Mutating a minibinder against a putative bacterial transcriptional regulator

The target was a putative transcriptional regulator from bacteria: MKDGEPCLLNQNNPSRETLDLIADKWAVLVIFALREGERRFAQLHRDIEGITQKMLIQTLRGMERDGLVERKVYPVIPPKVEYRLSPLGLSLKPLLALISDWSKANLKKVHAARQRYDRARKKDAG

The starting minibinder was: MRAATKEEIKEAKKVYNEGELDFEEFLSAMVEYKAKELGLTDKESKEKLRKQIEKEFEEVEKEEQ

Predicted complex (target, then binder):
């Protein structure tokens, strides 16, 4: 813990906002979808399976507000809108890659624990 | 006279309807495009263009209802 900064367990620690950023599933998936360059909205919507159009718009606008995504509007007809990671957004790639690696290595363990928990609850209920 | 064709407005409206642009962003993109096409650089000419495009958008909206 650095001098002068409150602990993360303290509800007033401003670094808790970072937890909200990386806990947003759709924002994380947008970072992955933009990892290799700019994309149009339709490409993102197609690549991120399960996201609704409304949720993708909301996620992109929130990420733009947070400085993670840059939106570029080309004044042509029809207007062309492209999204890319800002330098700040790009800086999150290594962190998110580590989270992805952990998931690949451990997801079977998570599923097994979940199944054991669910079986125990059904046995107690029945 | 028309600043943009009905087809130009209908095509741009698809991007606006998708929610990627709010209305002011839609108008600004259209104005910038048409101003470049027409060689207009001064603020007064661009403002007249903006008002005209806004009218033309409303006409297309009414026809689609």
């Amino acid at each position: 813990m650095k001098d002068g900064e409150p602990c993360l367990l303290n509800q007033n620690n401003p670094s808790r906002e970072t937890l909200d950023l990386i806990a947003d599933k759709w924002a994380v998936l947008v970072i992955f979808a933009l990892r290799e360059g700019e994309r149009r909205f339709a490409q993102l919507h197609r690549d991120i399976e399960g996201i609704t159009q409304k949720m993708l718009i909301q996620t992109l606008r929130g990420m733009e507000r947070d400085g993670l995504v840059e939106r570029k509007v080309y004044p042509v007809i029809p207007p062309k809108v492209e999204y890319r990671l800002s330098p700040l957004g790009l800086s999150l790639k290594p962190l998110l890659a580590l989270i992805s690696d952990w998931s690949k290595a451990n997801l079977k363990k998570v599923h097994a624990a979940r199944q054991r928990y669910d079986r125990a609850r059904k046995k107690d209920a029945g | 006279m028309r600043a943009a064709t009905k087809e130009e407005i209908k095509e741009a409206k698809k991007v606006y309807n998708e929610g990627e642009l709010d209305f002011e962003e839609f108008l600004s993109a259209m104005v910038e495009y048409k101003a470049k096409e027409l060689g207009l650089t001064d603020k007064e000419s661009k403002e007249k263009l903006r008002k005209q495009i806004e009218k033309e958008f409303e006409e297309v909206e009414k026809e689609e209802q």

All structures and outcomes described here were computed, and none was measured.

The first mutation was Y33→M, in the binder's second helix, and its predicted effect was a looser hold on the target. The tyrosine had rested against P75, V76 and I77, a nonpolar stretch of target loop. With methionine, the binder could not be placed reliably, so there were no new contacts to read. Being hydrophobic was apparently not enough here. The starting design remained the baseline, the best design so far, on which each new mutant was built and against which it was judged.

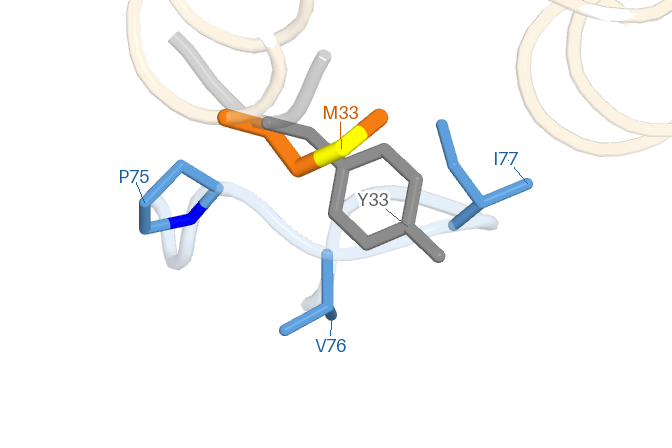
Y33→M is shown beside target P75, V76 and I77, with the old side chain gray, the new one orange and the target's residues blue. Here and below, any dashes link polar atoms that lie close in one sampled model; the text goes by what most predictions agree on, which may be fewer bonds.

With E8→Y, E11→L, E20→M and A29→I together, engagement with the target likely faded. In the baseline, the binder's first-helix E8 and E11 lay against target I77, and its A29 against target P79. E20, in the loop between the first two helices, touched target F41 and V81, hydrogen-bonded to Y83 and made backbone hydrogen bonds with R61 and R71. The more hydrophobic mutant had no dependable bound structure, and no single mutation could be blamed. All four were dropped.

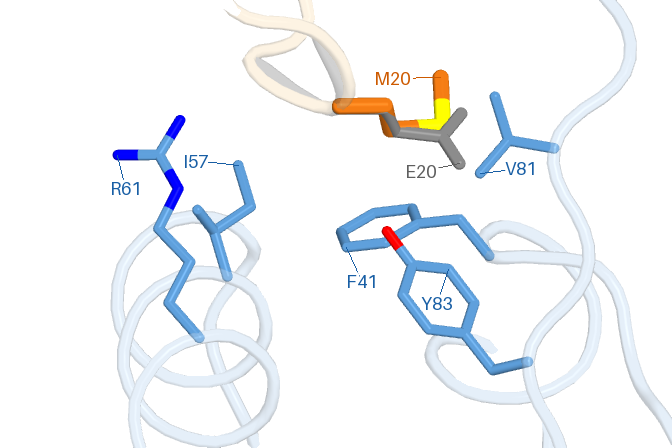
E20→M is shown with target F41, I57, R61, V81 and Y83.

E8→M on its own left the binder predicted to stick about as tightly as before. Methionine leaned on target I77 as glutamate had, which suggested that the carbon stem of either side chain could serve. Elsewhere, binder E20 lost its hydrogen bond to target Y83 at no evident net cost. The baseline kept E8.

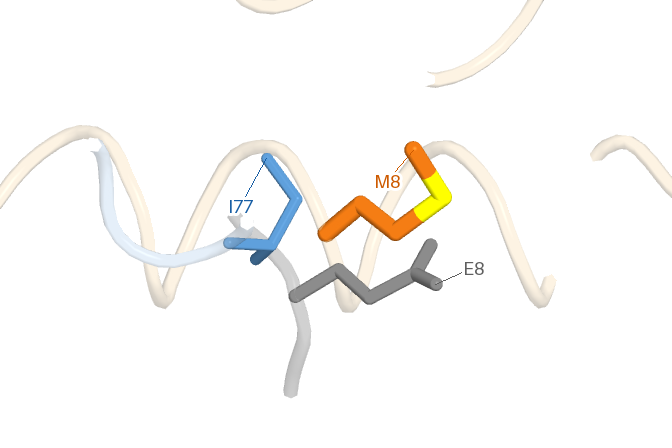
E8→M is shown next to target I77.

L21→K, in the binder's loop, was likely a setback. Leucine had nestled among target V73, P79 and V81, and the lysine mutant gave no trustworthy model of the complex. Burying a charge among nonpolar side chains means stripping away its water with little in return, a plausible reason for the loss. L21 stayed.

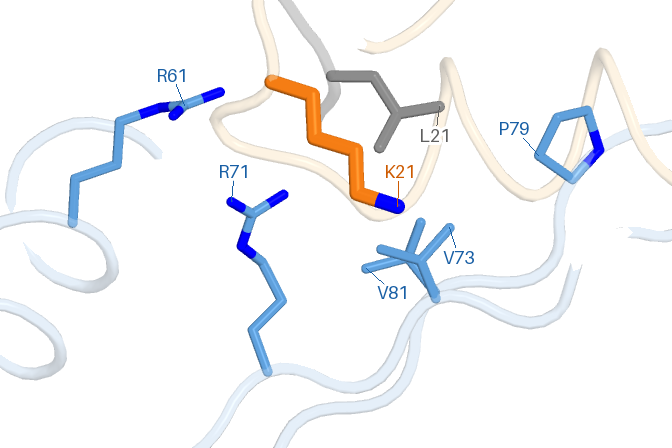
L21→K is laid onto the earlier design's pose, near target R61, R71, V73, P79 and V81.

Carrying E18→F, G19→Q, L21→M and A29→Y, the binder was expected to attach less firmly. Its E18 and G19 had made backbone hydrogen bonds with target Q53 and R61, respectively, while its L21 and A29 both met target P79. Added bulk may have crowded these close approaches, but the mutant's position was too uncertain to tell. The baseline was unchanged.

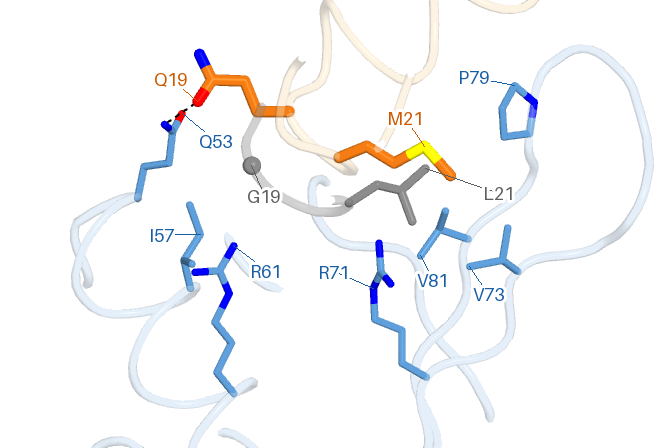
L21→M and G19→Q are shown with target Q53, I57, R61, R71, V73, P79 and V81.

The next mutation was Y33→A, and its predicted effect was a far tighter hold. Alanine touched the same target residues as tyrosine had: P75, V76 and I77. The differences lay elsewhere, as binder A12 and V15 shifted from target P79 to P78 and binder F26 came to rest on P79. Removing the large ring may have let the target loop settle more snugly against the two helices. Size alone could not explain everything, since methionine had fared worse than the larger tyrosine. This mutant became the baseline.

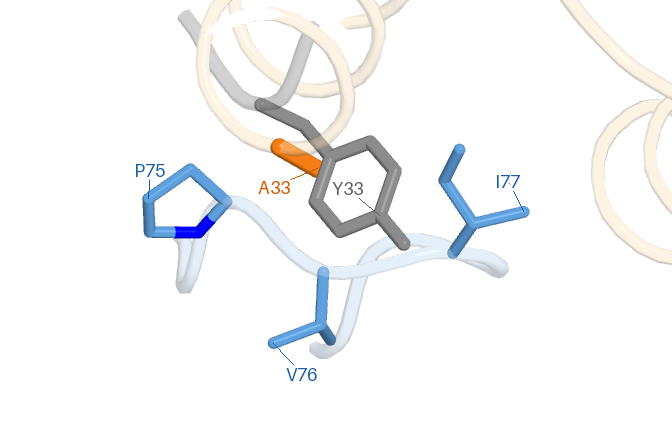
Y33→A is shown against target P75, V76 and I77.

With A4→Y, in the loop near the binder's N-terminus, engagement likely weakened. Alanine had made no lasting contact, whereas tyrosine reached target I77. However, binder K34 lost its contact with I77, and binder L21 came away from target P79. The new contact seemed to come at the expense of a better fit elsewhere, and A4 was kept.

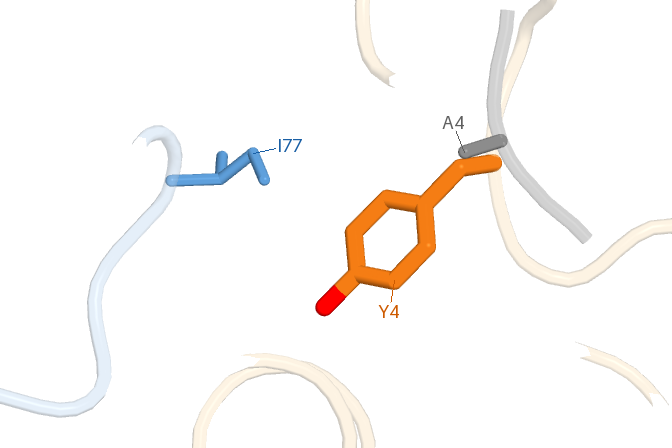
A4→Y is shown with target I77.

Together, E20→L, A29→L, A33→E and K34→Q made the binder stick far less tightly in the prediction. Binder E20 had hydrogen-bonded to target Y83, while binder A29, A33 and K34 had lined the target loop from P75 to P79. No reliable complex emerged. A larger, charged side chain at position 33 could have undone the alanine's benefit, although its effect could not be separated from the others. None was carried forward.

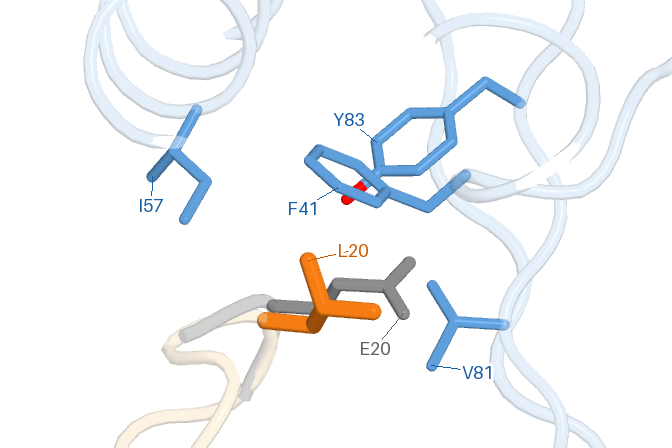
E20→L is shown among target F41, I57, V81 and Y83.

The combination of V15→I, E25→D, F26→Y and A29→L was likely a major setback. Binder V15 had touched target P78, binder F26 and A29 had touched target P79, and binder E25 had formed a salt bridge with target R71. The mutant could not be docked with any certainty. Several of these swaps looked conservative, but aspartate shortens an acid's reach and the others all add bulk, so any might have upset a close fit. The baseline stood.

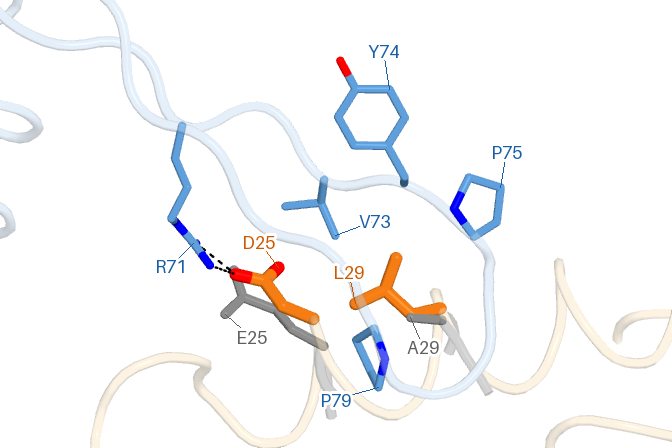
A29→L and E25→D are shown with target R71, V73, Y74, P75 and P79.

Carrying A12→S, E20→Q, F23→L and A33→Y, the binder was expected to attach much less firmly. Its A12 had met target P78, its E20 had sat by target F41, V81 and Y83, and its F23 had no regular partner. The new contacts could not be read with confidence. Restoring tyrosine against target P75, V76 and I77 was the natural suspect, because it reversed a large gain, but the other mutations might have contributed. The set was discarded.

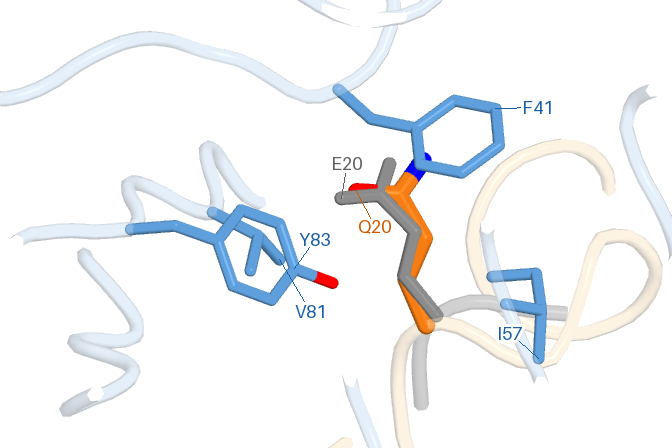
E20→Q is shown beside target F41, I57, V81 and Y83.

Next came N17→Q, G19→Q, E20→T and L21→V, in and just before the binder's connecting loop, and the predicted hold was looser. Binder Q17 gained a backbone hydrogen bond with target Q53, and binder T20 lay against target I57, L60, R61 and Y83, hydrogen-bonding to the last two. But position 20 gave up target F41, V81 and the backbone bond with R71. Binder Q19 touched target V81 instead of bonding to R61, and the shorter V21 met target R71 and V81 but no longer V73 or P79. Binder A12 and E18 also lost their links to target P78 and Q53, respectively. The rearranged interface offered new contacts, but apparently they did not repay those lost. The baseline was retained.

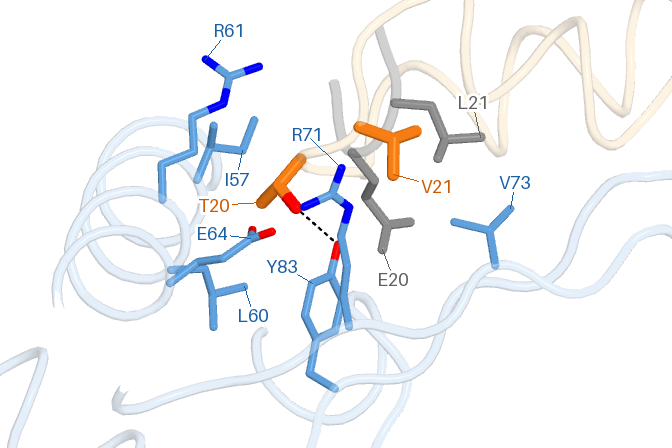
E20→T and L21→V are shown with target I57, L60, R61, E64, R71, V73 and Y83.

With E11→A, engagement likely remained steady. The glutamate on the first helix had only grazed target P78, and alanine made fuller contact with it. This position seemed to need neither a charge nor a long side chain. Without a clear gain, E11 stayed.

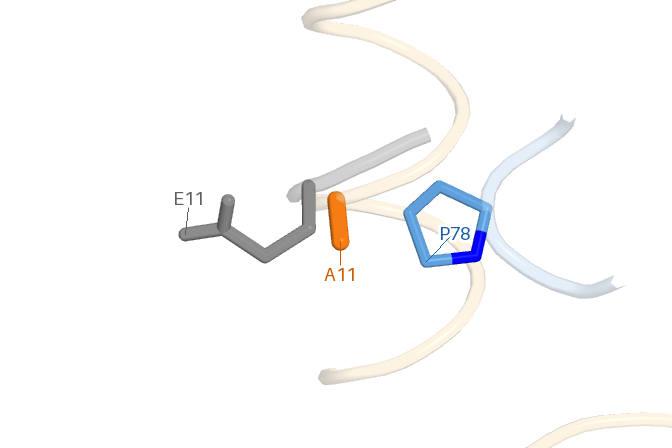
E11→A is shown next to target P78.

Put simply, E25→V was predicted to make the binder stick far less tightly. It removed the second-helix carboxylate that had paired with target R71, and no convincing bound arrangement was found. Valine cannot form a salt bridge and is also a poorer helix former than glutamate. The lost charge pair was the most direct explanation, and it would fit the earlier mutant containing E25→D if aspartate fell short of the arginine. E25 was kept.

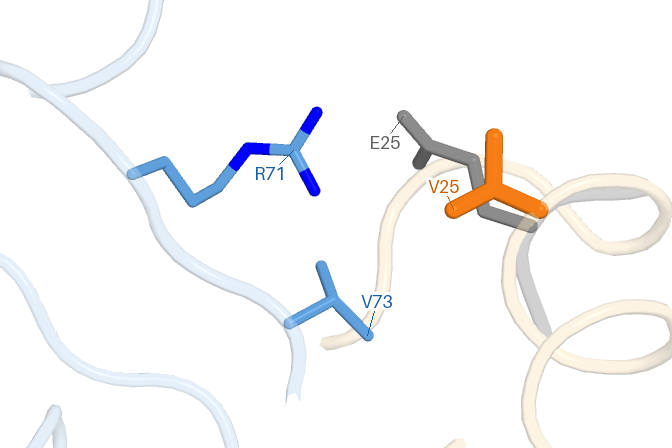
E25→V is laid onto the earlier design's pose, beside target R71 and V73.

The set I9→M, A12→S, E20→Q and E44→A was likely an improvement. Binder positions 9, in the first helix, and 44, in the third, made no persistent target contact before or after. Binder S12 touched target P78 as alanine had. Binder Q20 kept target F41 and V81, the backbone bond with R71 and the hydrogen bond to Y83, though it no longer pressed against Y83. Binder V15 drew back from target P78, and binder E18 lost its bond with target Q53. These contacts did not explain the gain, and no one mutation could be credited. All four entered the baseline. A12→S and E20→Q had also appeared in a mutant that fared far worse, a reminder that a group's outcome does not judge each member.

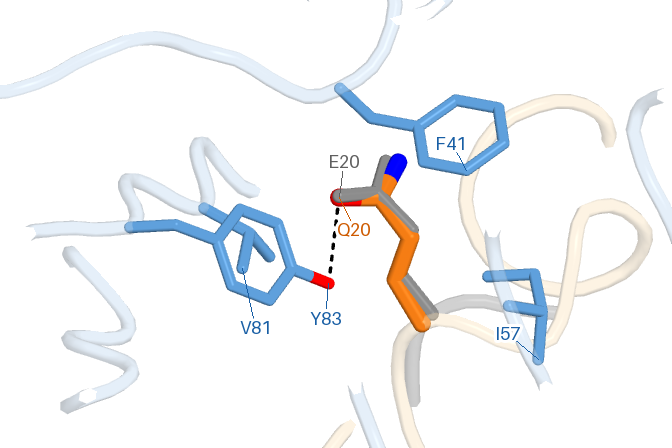
E20→Q is shown with target F41, I57, V81 and Y83.

Carrying V15→D, the binder was expected to attach far less firmly. The first-helix valine had only brushed target P78 and P79, and aspartate made similarly faint contact with target R40, P79 and V81. Binder Q20 also lost touch with target V81. A charge near this largely nonpolar surface probably carried a cost that a glancing approach to the arginine could not offset. V15 remained.

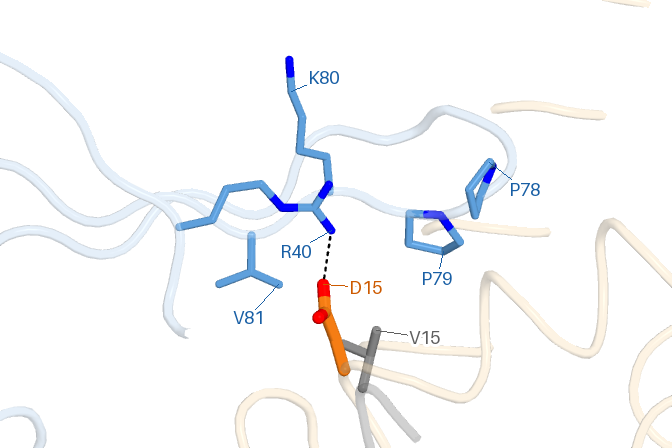
V15→D is shown near target R40, P78, P79, K80 and V81.

The following mutation was Q20→V, and its predicted effect was a tighter hold. Valine gave up the hydrogen bond to target Y83 and lay against that residue instead, while keeping target F41, V81 and the backbone bond with R71. Binder N17 and E18 both gained backbone hydrogen bonds with target Q53. A compact nonpolar side chain seemed to suit this partly aromatic patch. Methionine, leucine and threonine had appeared here only alongside other mutations, so their poorer outcomes were not clean comparisons. V20 joined the baseline.

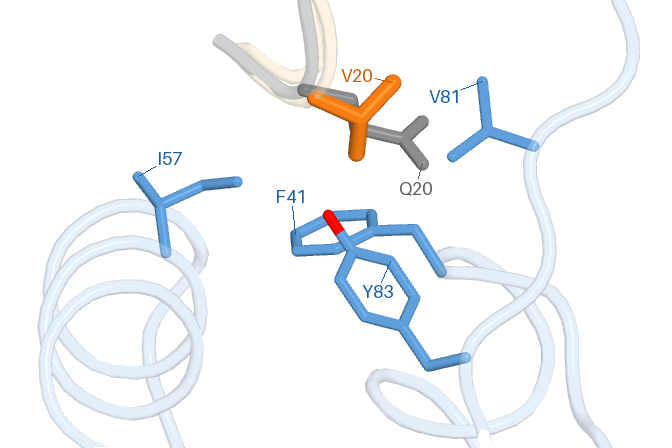
Q20→V is shown among target F41, I57, V81 and Y83.

With E8→D, E11→T, E18→D and M30→F, engagement likely fell sharply. Binder D8 still met target I77, but binder T11 scarcely reached target P78. Binder D18 kept the backbone bond with target Q53 while losing F41, and binder F30 kept target I77 while losing P79. Elsewhere, the binder's N17, V20 and L21 parted from target Q53, Y83 and P79, respectively. Shorter side chains on one helix and a rigid ring on the other may have loosened the whole fit, though their shares were unknown. The mutations were dropped.

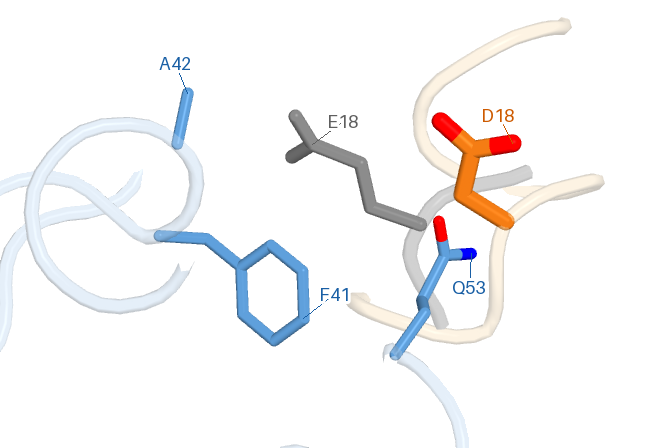
E18→D is shown with target F41, A42 and Q53.

The best design overall carried I9→M, A12→S, E20→V, Y33→A and E44→A. It had a confidently modelled interface and was predicted to bind far better than the start. Its sequence was: MRAATKEEMKESKKVYNEGVLDFEEFLSAMVEAKAKELGLTDKASKEKLRKQIEKEFEEVEKEEQ

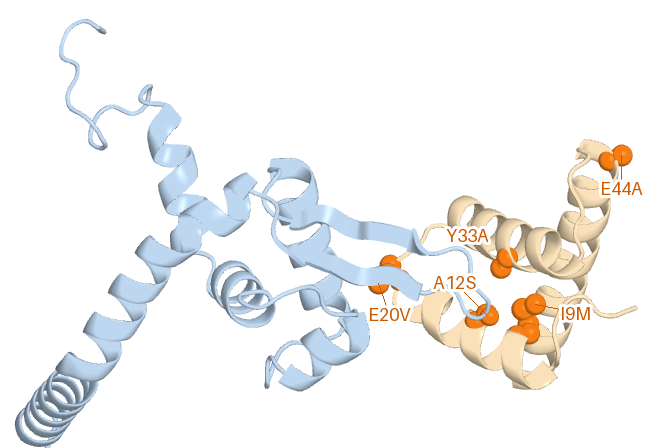
The whole final complex is shown with the target pale blue, the binder pale orange and the side chains that differ from the start as orange spheres.

Taken together, the predictions favored a binder whose first two helices fitted closely around the target's nonpolar loop from P75 to P79. Binder positions 8, 11, 12, 26, 29, 30 and 32 to 34 formed that surface. The clearest preference was for a small alanine at 33, while 8 tolerated methionine and 11 tolerated alanine. Larger residues at 29 appeared only in poorer mutants, though never alone.

In the binder's loop, the predictions favored valine at 20 against target F41, V81 and Y83, and leucine at 21 against target V73, P79 and V81. Binder residues 17 to 20 added backbone hydrogen bonds with target Q53, R61 and R71, and glutamate was favored at binder position 25 to pair with R71. The changes to avoid, as modelled, were removing that glutamate, placing a charge at 15 or 21, and adding bulk at 4 or 33.